The chemical problem at this site is how to cover a strand edge and a helical face at once. The target, an alpha/beta fold hydrolase from Streptomyces viridochromogenes, offers backbone groups that need hydrogen-bond partners beside a patchwork of greasy and polar side chains. Our binder is a 64-residue miniprotein. Every structure and binding verdict here comes from prediction, not measurement.

Target sequence: MRRMVDAAVSIGGLIDTVFSPEAAARLRFGMPGIFGNSLRLDAEPSLAELQAAMAAFSLRTQGLLDDWGSDPVPLLYVNGDQDQHVPADDSRPLESRPNTVVRLVPNATHCAMQKAQEIVPWSLQWLRDQLA

Starting binder: MRKAILEMEGLRIDKFEDGILTFYMQLGPDHIVEVTLDFDDPEDQERIKELTADYVEHLKKAMQ

This is the structural model for those sequences.
Amino acid sequence: MRRMVDAAVSIGGLIDTVFSPEAAARLRFGMPGIFGNSLRLDAEPSLAELQAAMAAFSLRTQGLLDDWGSDPVPLLYVNGDQDQHVPADDSRPLESRPNTVVRLVPNATHCAMQKAQEIVPWSLQWLRDQLA
Amino acid sequence: MRKAILEMEGLRIDKFEDGILTFYMQLGPDHIVEVTLDFDDPEDQERIKELTADYVEHLKKAMQ
């Protein structure tokens, strides 16, 4: 987020989590449509290709957790606190990031999907407020 | 010009620029929907709700 945008929202994104090969294989079997676009994979990736792409998706493996700068781009991070793939404490490194709001939605799973009708409009309004 | 992004699993890249929102929602390996909406238009506010519902249904199916 190096001045390519003026504000950002991440819902269900990976901050500190890096999936194991076994976890990646399970997600590929259940989530190829979701990860195919986000991970830029062919329709039939090997397990190694899937693991590498998912590791690159994490902020930890991108080396982005150790240097926020003094005035980083405003960030809103949202996820459900019952997410079985991205643990609730995945966002802990963001606690030291300036200009950052973390919202862990109670009793919701990945991307806070049970509350999406509240969360998505609220997140868009947050973005609009940052851009005003 | 000010630019913003929102990222959810299953959405590739959103642009939120001058109140204009672009959704990229992946519904299958080769099926990506691109929709441009005006956040300040009440009719488009309703479309955002509809797109969100479609996305949630896609997520529930994918997470099973």

The binder's first strand pairs with the target's Ala7 to Ile11, while its sheet and helix meet the target helix around Leu124. Each mutant is compared with the parent, the best design so far. Mutations are always in the binder, and the partners a residue touches are always the target's.

We begin with I32Q, K49A and T52K. Binder Ile32 grazes Asn37, the Lys49 backbone hydrogen-bonds to Gln117, and Thr52 rests on Ala116, Gln117 and Val120. Against the parent, predicted binding gives the parent a large advantage. No reliable bound structure emerges. A long, charged lysine may fit poorly where the small threonine sat, though three simultaneous changes leave the cause open.

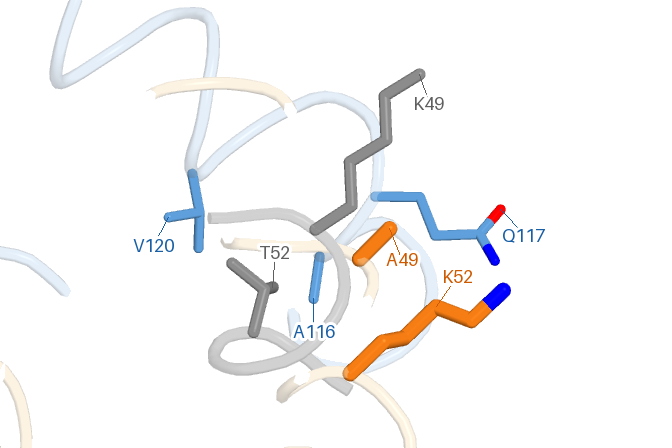
T52K and K49A near target Ala116, Gln117 and Val120, with old side chains gray, new ones orange and target residues blue. Only one of the repeated predictions is pictured each time, with dashes for its possible hydrogen bonds; the text goes by what most predictions agree on, which may be fewer bonds.

In G28E, D40N and K60R, binder Gly28 has no lasting partner, Asp40 forms a salt bridge with Arg128, and Lys60 brushes Met113. With these mutations, binding is likely to be comparable, and the parent stays. Neutral Asn40 only skims Arg128, suggesting that the salt bridge is dispensable in this combination.

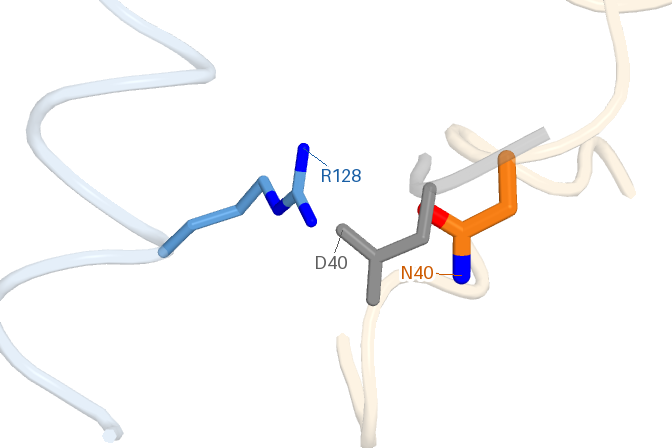
D40N beside target Arg128.

I5V, L6A and L59A shorten three hydrophobic side chains. Binder Ile5 touches target Val5 and pairs with Ala7 and Val9, Leu6 contacts Val9 and Leu124, and Leu59 meets Cys111 and Met113. The target is predicted to find this mutant a looser partner. Its placement is uncertain; the alanines may leave too little nonpolar surface to bury.

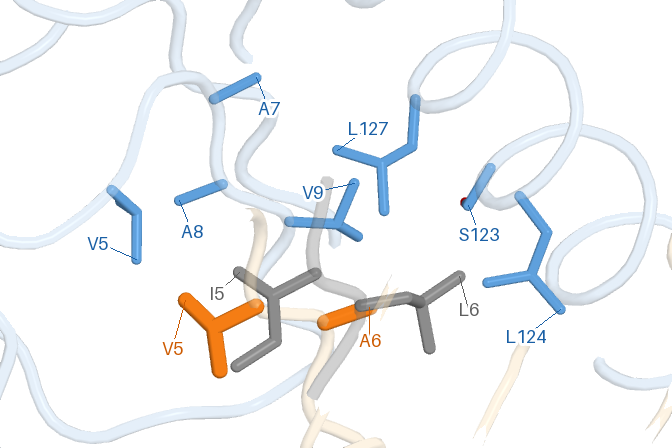
I5V and L6A with target Val5, Val9 and Leu124.

Next come E9K, F39Y and A62S. Binder Glu9 lies against Ile34, His110 and Cys111, Phe39 against Leu124, Gln125 and Arg128, and Ala62 against Ile34. In silico, affinity declines relative to the parent. Without a trustworthy model, we cannot separate the charge reversal from the two added hydroxyls.

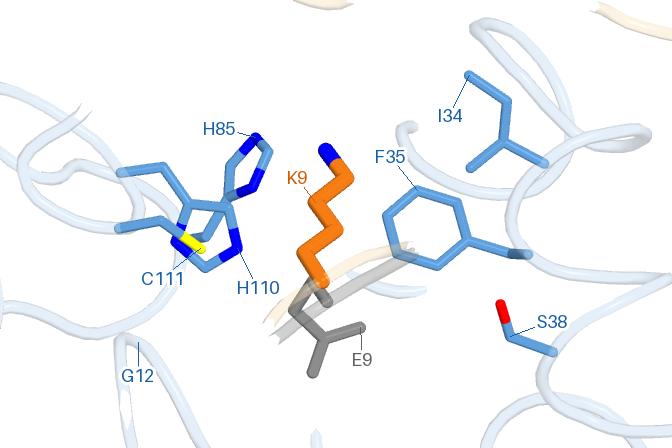
E9K near target Ile34, His110 and Cys111.

I5T, F16M and K60E alter the strand-pairing Ile5, Phe16 on target Arg128 and Leu131, and Lys60 at the fringe of Met113. According to the prediction, the binder is no better or worse at holding the target, so the parent remains. Thr5 keeps the backbone pairing and adds Ala8, while Met16 settles on Leu127 and Leu131. Threonine's β-branching suits strands, and methionine plausibly supplies enough greasy surface to replace the ring.

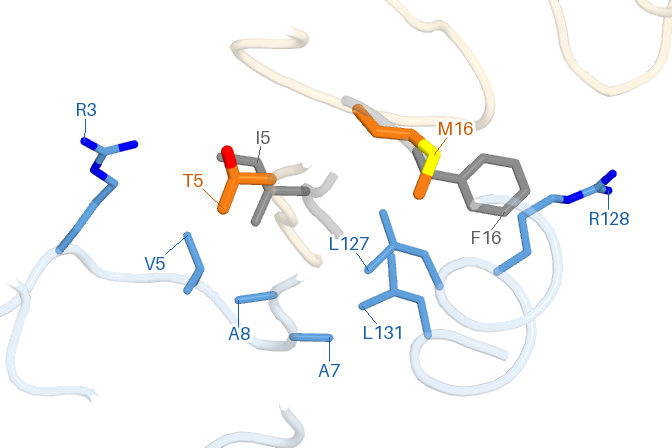
I5T and F16M with target Val5, Ala8, Leu127 and Leu131.

D40T, K49N and A62E affect the residues contacting target Arg128, Gln117 and Ile34, respectively. Carrying them, the binder is probably weaker than the parent, and it has no dependable docked position. Since losing the Asp40 charge was tolerated earlier, a carboxylate beside nonpolar Ile34 is one possible culprit.

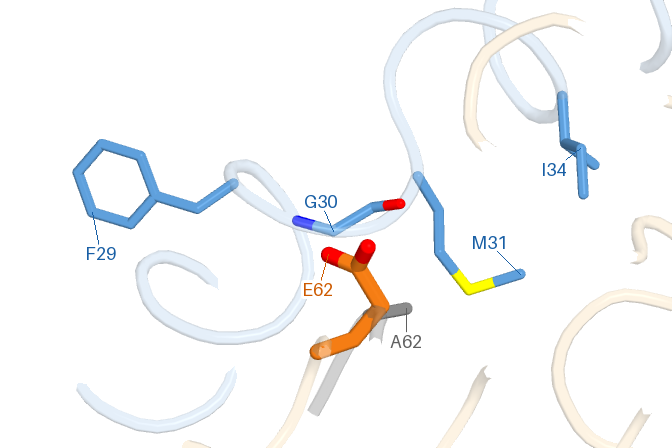
A62E near target Met31 and Ile34.

Now take L6S, L11Y and A62I. Binder Leu6 sits on Val9 and Leu124, Leu11 grazes Asn37, and Ala62 touches Ile34. In predicted binding, the advantage goes to the parent. The complex is poorly defined, but this is another setback involving a small residue in place of Leu6, which hints that its hydrophobic bulk matters.

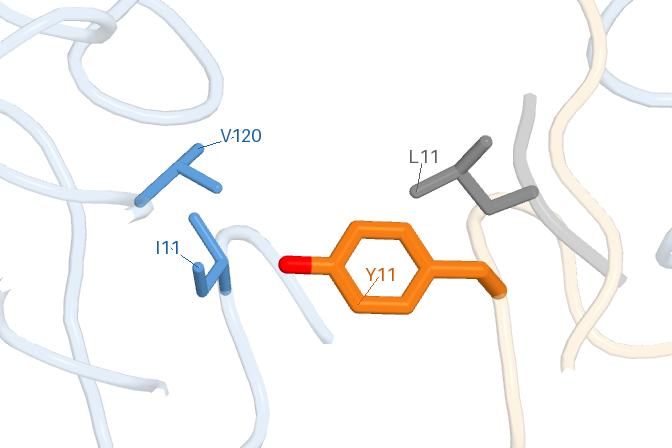
L11Y, overlaid on the parent's pose, with target Ile11 and Val120.

With Q26R, K49N and V56I, we change binder Gln26 on Gly33, Lys49 at Gln117, and Val56, which skims Met113 and Ala116. Binding is likely to be poorer. Yet Arg26 hydrogen-bonds to the Gly33 backbone, Asn49 preserves its backbone bond, and Ile56 rests on Ala116 and Gln117. These contacts do not explain the decline: extra contacts need not help.

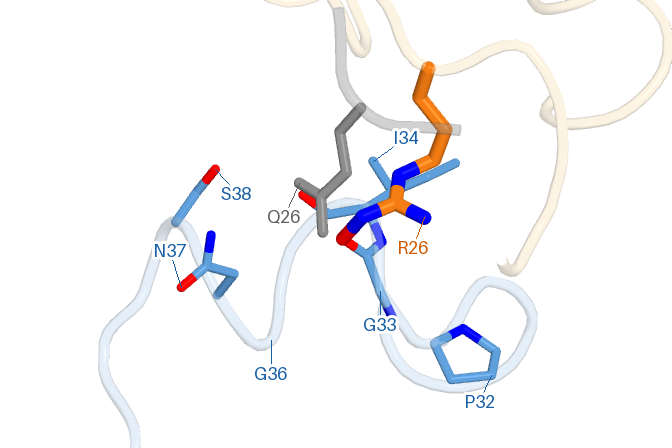
Q26R beside target Gly33 and Ile34.

R2Y, E9L and T52Y replace binder Arg2, which touches Asp6 and bonds to the Leu131 backbone, Glu9 near His110, and Thr52 on Val120. The target is expected to find this a much looser partner. No convincing pose results. As with lysine, a large residue at binder position 52 may crowd the target helix.

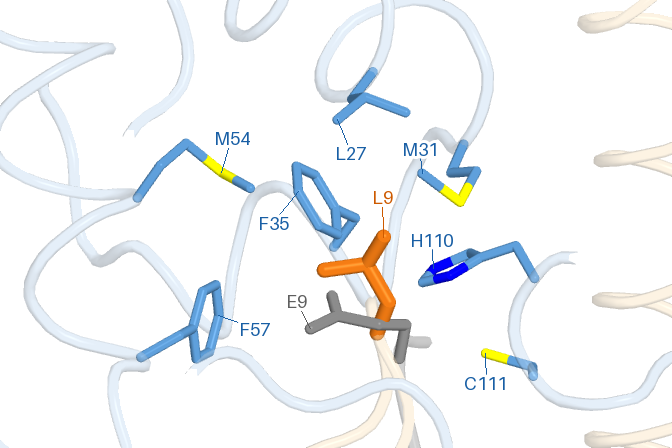
E9L near target Phe35, His110 and Cys111.

I5V, I13V and T52V each install valine. Binder Ile5 pairs with the target strand, Ile13 has no steady partner, and Thr52 lies on Ala116, Gln117 and Val120. In silico, affinity improves, and this mutant becomes the parent. Val5 keeps the pairing and adds Ala8, Val13 reaches Leu124, and Val52 retains threonine's partners. Exchanging a hydroxyl for a methyl at similar size may suit target Val120, although the three mutations share the credit.

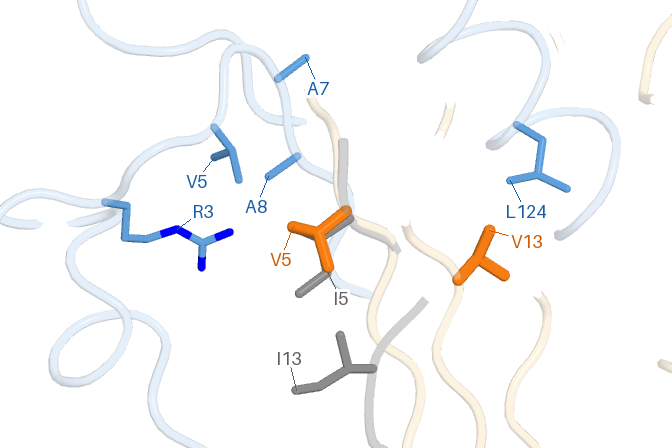
I5V and I13V with target Val5, Ala8 and Leu124.

Consider R2Q, Q26M and K49R. In this parent, Arg2 forms a salt bridge with Asp6 and touches Leu131, Gln26 grazes Asn37, and Lys49 bonds to Gln117. The prediction has the mutant holding the target about equally well, and it is not kept. Gln2 still touches both partners, Met26 meets Asn37 and Ser38, and Arg49 keeps the backbone bond. This salt bridge, too, seems optional.

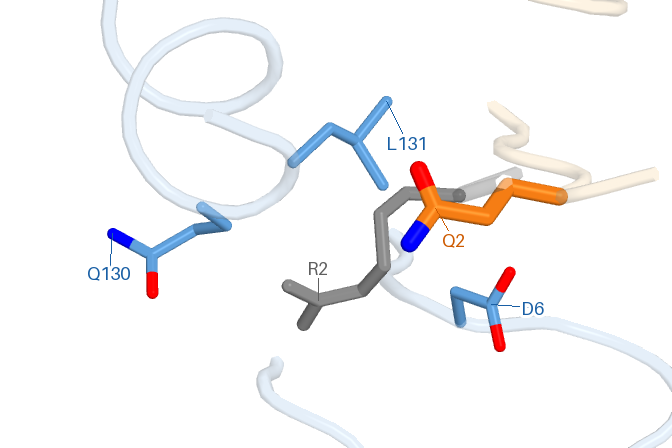
R2Q with target Asp6 and Leu131.

In A4V, M8D and Q26R, binder Ala4 starts on Leu127 and Leu131, Met8 on Ile11 and Cys111, and Gln26 near Asn37. This mutant is probably a weaker binder than the parent. Val4 keeps its partners, and Arg26 bonds to Gly33 and Asn37. Asp8 bonds to Ser10 but loses Cys111, while binder Leu6 leaves Leu124. Desolvating a charge beside target Ile11 may cost more than the new bonds repay.

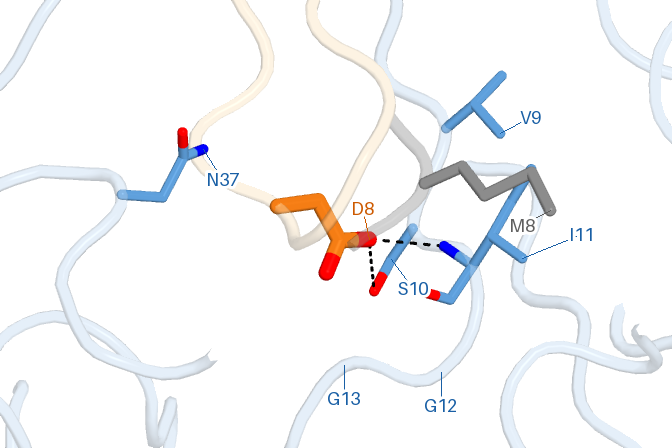
M8D with target Ser10 and Ile11, the parent overlaid on the new pose.

L6D, M8A and K49N change binder Leu6, now on Val9, Ile11 and Leu124, Met8 on Ile11 and Cys111, and Lys49 at Gln117. Predicted binding favors the parent by a wide margin. The mutant cannot be placed with confidence, plausibly because the strand loses two hydrophobic anchors and gains a charge facing greasy residues.

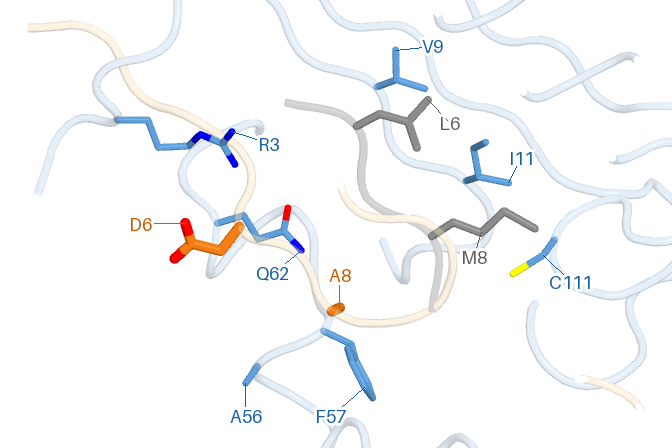
M8A and L6D, overlaid on the parent's pose, with target Val9, Ile11 and Cys111.

R2D, V5Y and V13W replace binder Arg2 at Asp6, Val5 on target Val5 and Ala8, and Val13 on Leu124. Binding is likely to be comparable, leaving the parent in place. Asp2 brings a like charge near Asp6, and Trp13 finds no steady partner. Tyr5, however, keeps the pairing, reaches target Leu59 and Leu64, and bonds to Gln62. Gains and losses may cancel.

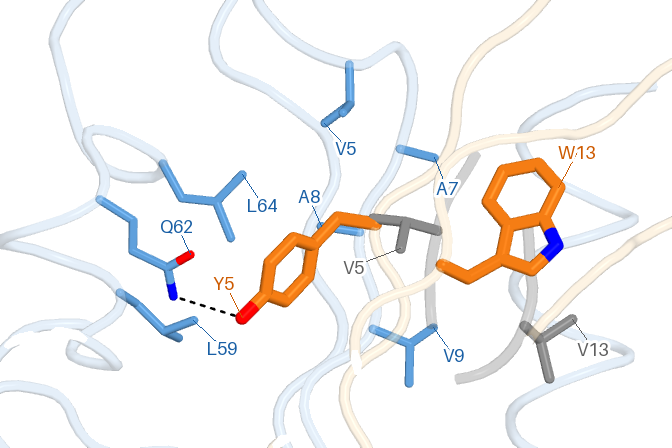
V5Y and V13W with target Val5, Leu59, Gln62 and Leu64.

For L6F, M8V and A53N, binder Leu6 and Met8 begin with the partners just described, and Ala53 touches Gln117. The target is predicted to find the mutant a looser partner. Phe6 extends to Ser123 and Leu127, Asn53 bonds to Gln117, and Val8 retains only Ile11. Methionine's reach may matter, or the ring may fit awkwardly; the contacts cannot decide.

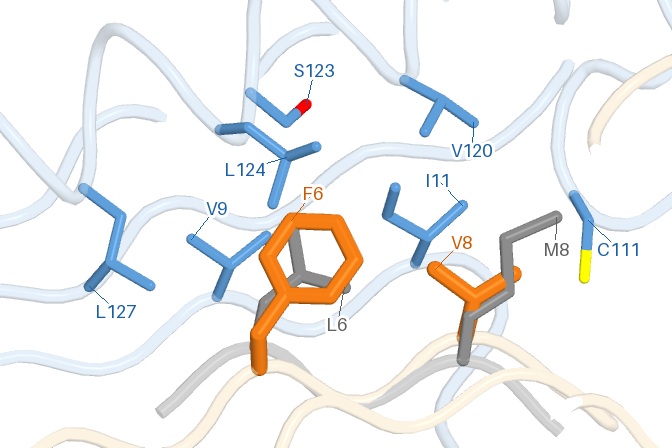
L6F and M8V with target Val9, Ile11, Cys111 and Leu124.

K3V, M8I and V52F involve binder Lys3, whose backbone pairs with Asp6, Met8 on Ile11 and Cys111, and Val52 on Val120. In silico, affinity falls sharply, and no credible complex forms. Lysine, tyrosine and phenylalanine at position 52 have each accompanied a large predicted loss, consistent with limited room there.

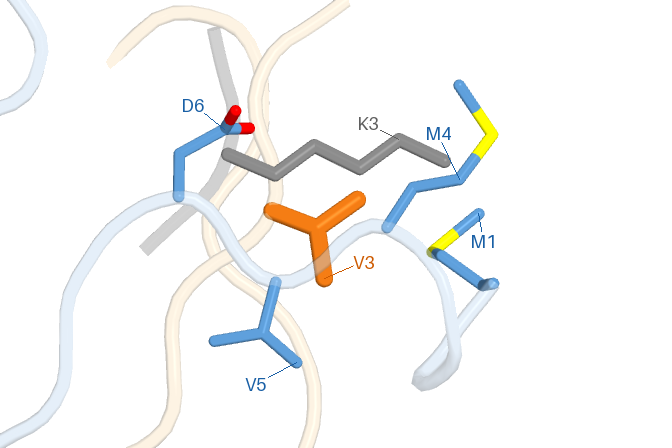
K3V near target Val5 and Asp6.

In D18Y, F23R and A53M, binder Asp18 brushes Arg128, Phe23 lies on Leu124, and Ala53 touches Gln117. According to the prediction, the binder becomes much worse at holding the target. The pose shifts: Met53 spreads over Ala116, Gln117 and Val120, Tyr18 and Arg23 lack steady partners, and binder Phe16 and Leu21 leave Leu124. Arginine may disrupt the hydrophobic cluster there, or methionine may push the helices apart.

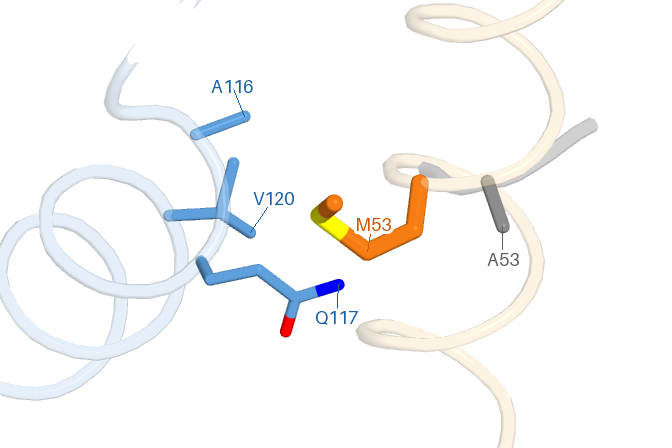
A53M with target Ala116, Gln117 and Val120, the parent overlaid on the new pose.

Then come K15L, F16K and H58F. Binder Lys15 has no stable contact, Phe16 covers Leu124, Leu127, Arg128 and Leu131, and His58 grazes Ile34. Carrying these mutations, the binder is probably far stronger, and it becomes the parent. Leu15 takes over Leu127, Arg128 and Leu131, Lys16 merely skims Leu131, and Phe58 has no steady partner. The binder's Glu17 backbone also gains a bond to Arg128. Moving the hydrophobic side chain back one position may seat the strand better, though no mutant isolates that effect.

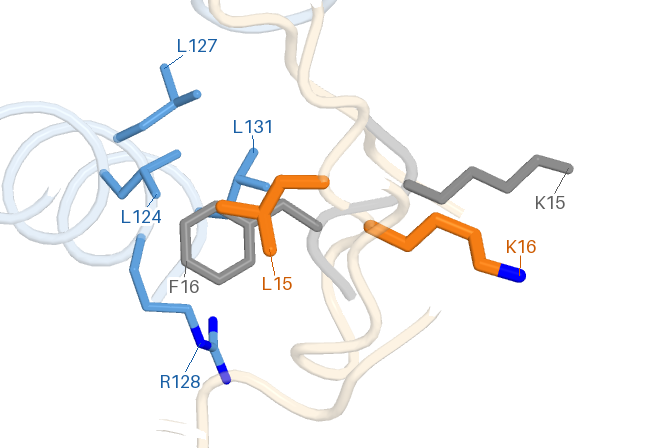
K15L and F16K with target Leu124, Leu127, Arg128 and Leu131.

D14E, D18N and A62V change binder Asp14 and Ala62, both without lasting partners here, and Asp18, which brushes Arg128. Predicted binding is a tie, so the parent stands. Val62 picks up Ile34 while the other two change little, suggesting that these positions are peripheral in this design.

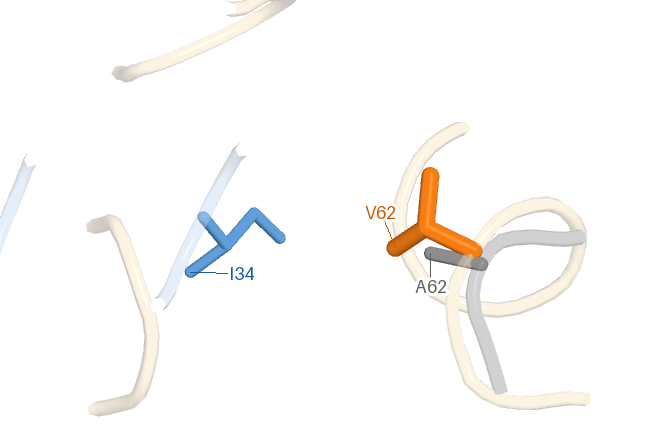
A62V beside target Ile34.

The best design therefore carries I5V, I13V, K15L, F16K, T52V and H58F. It has a confidently modelled interface and is predicted to bind far better than the start.

Final binder: MRKAVLEMEGLRVDLKEDGILTFYMQLGPDHIVEVTLDFDDPEDQERIKELVADYVEFLKKAMQ

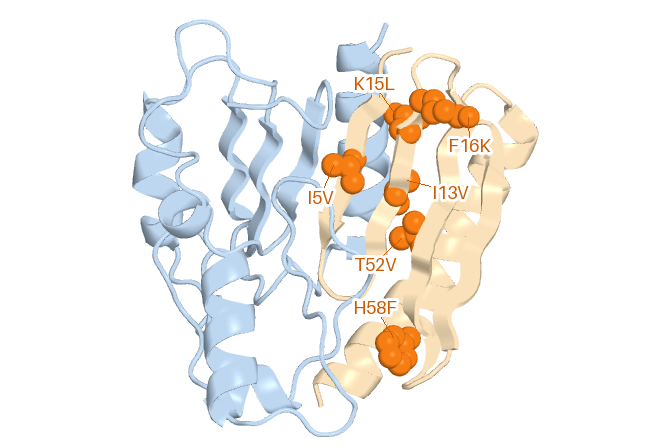
The whole final complex, with the target pale blue, the binder pale orange and side chains that differ from the start as orange spheres.

For this target, the predictions favor backbone pairing through binder positions 3, 5 and 7, with latitude in the side chain at 5. They favor Leu6 and Met8 over target Val9, Ile11 and Cys111, Val13 and Phe39 on Leu124, Leu15 on Leu127 and Leu131, and a compact valine at 52 against Val120. Because mutations came in groups, each preference is an inference. The salt bridges from binder positions 2 and 40 appear negotiable. The predictions argue against small or charged residues at 6 and 8, arginine at 23, and bulk at 52.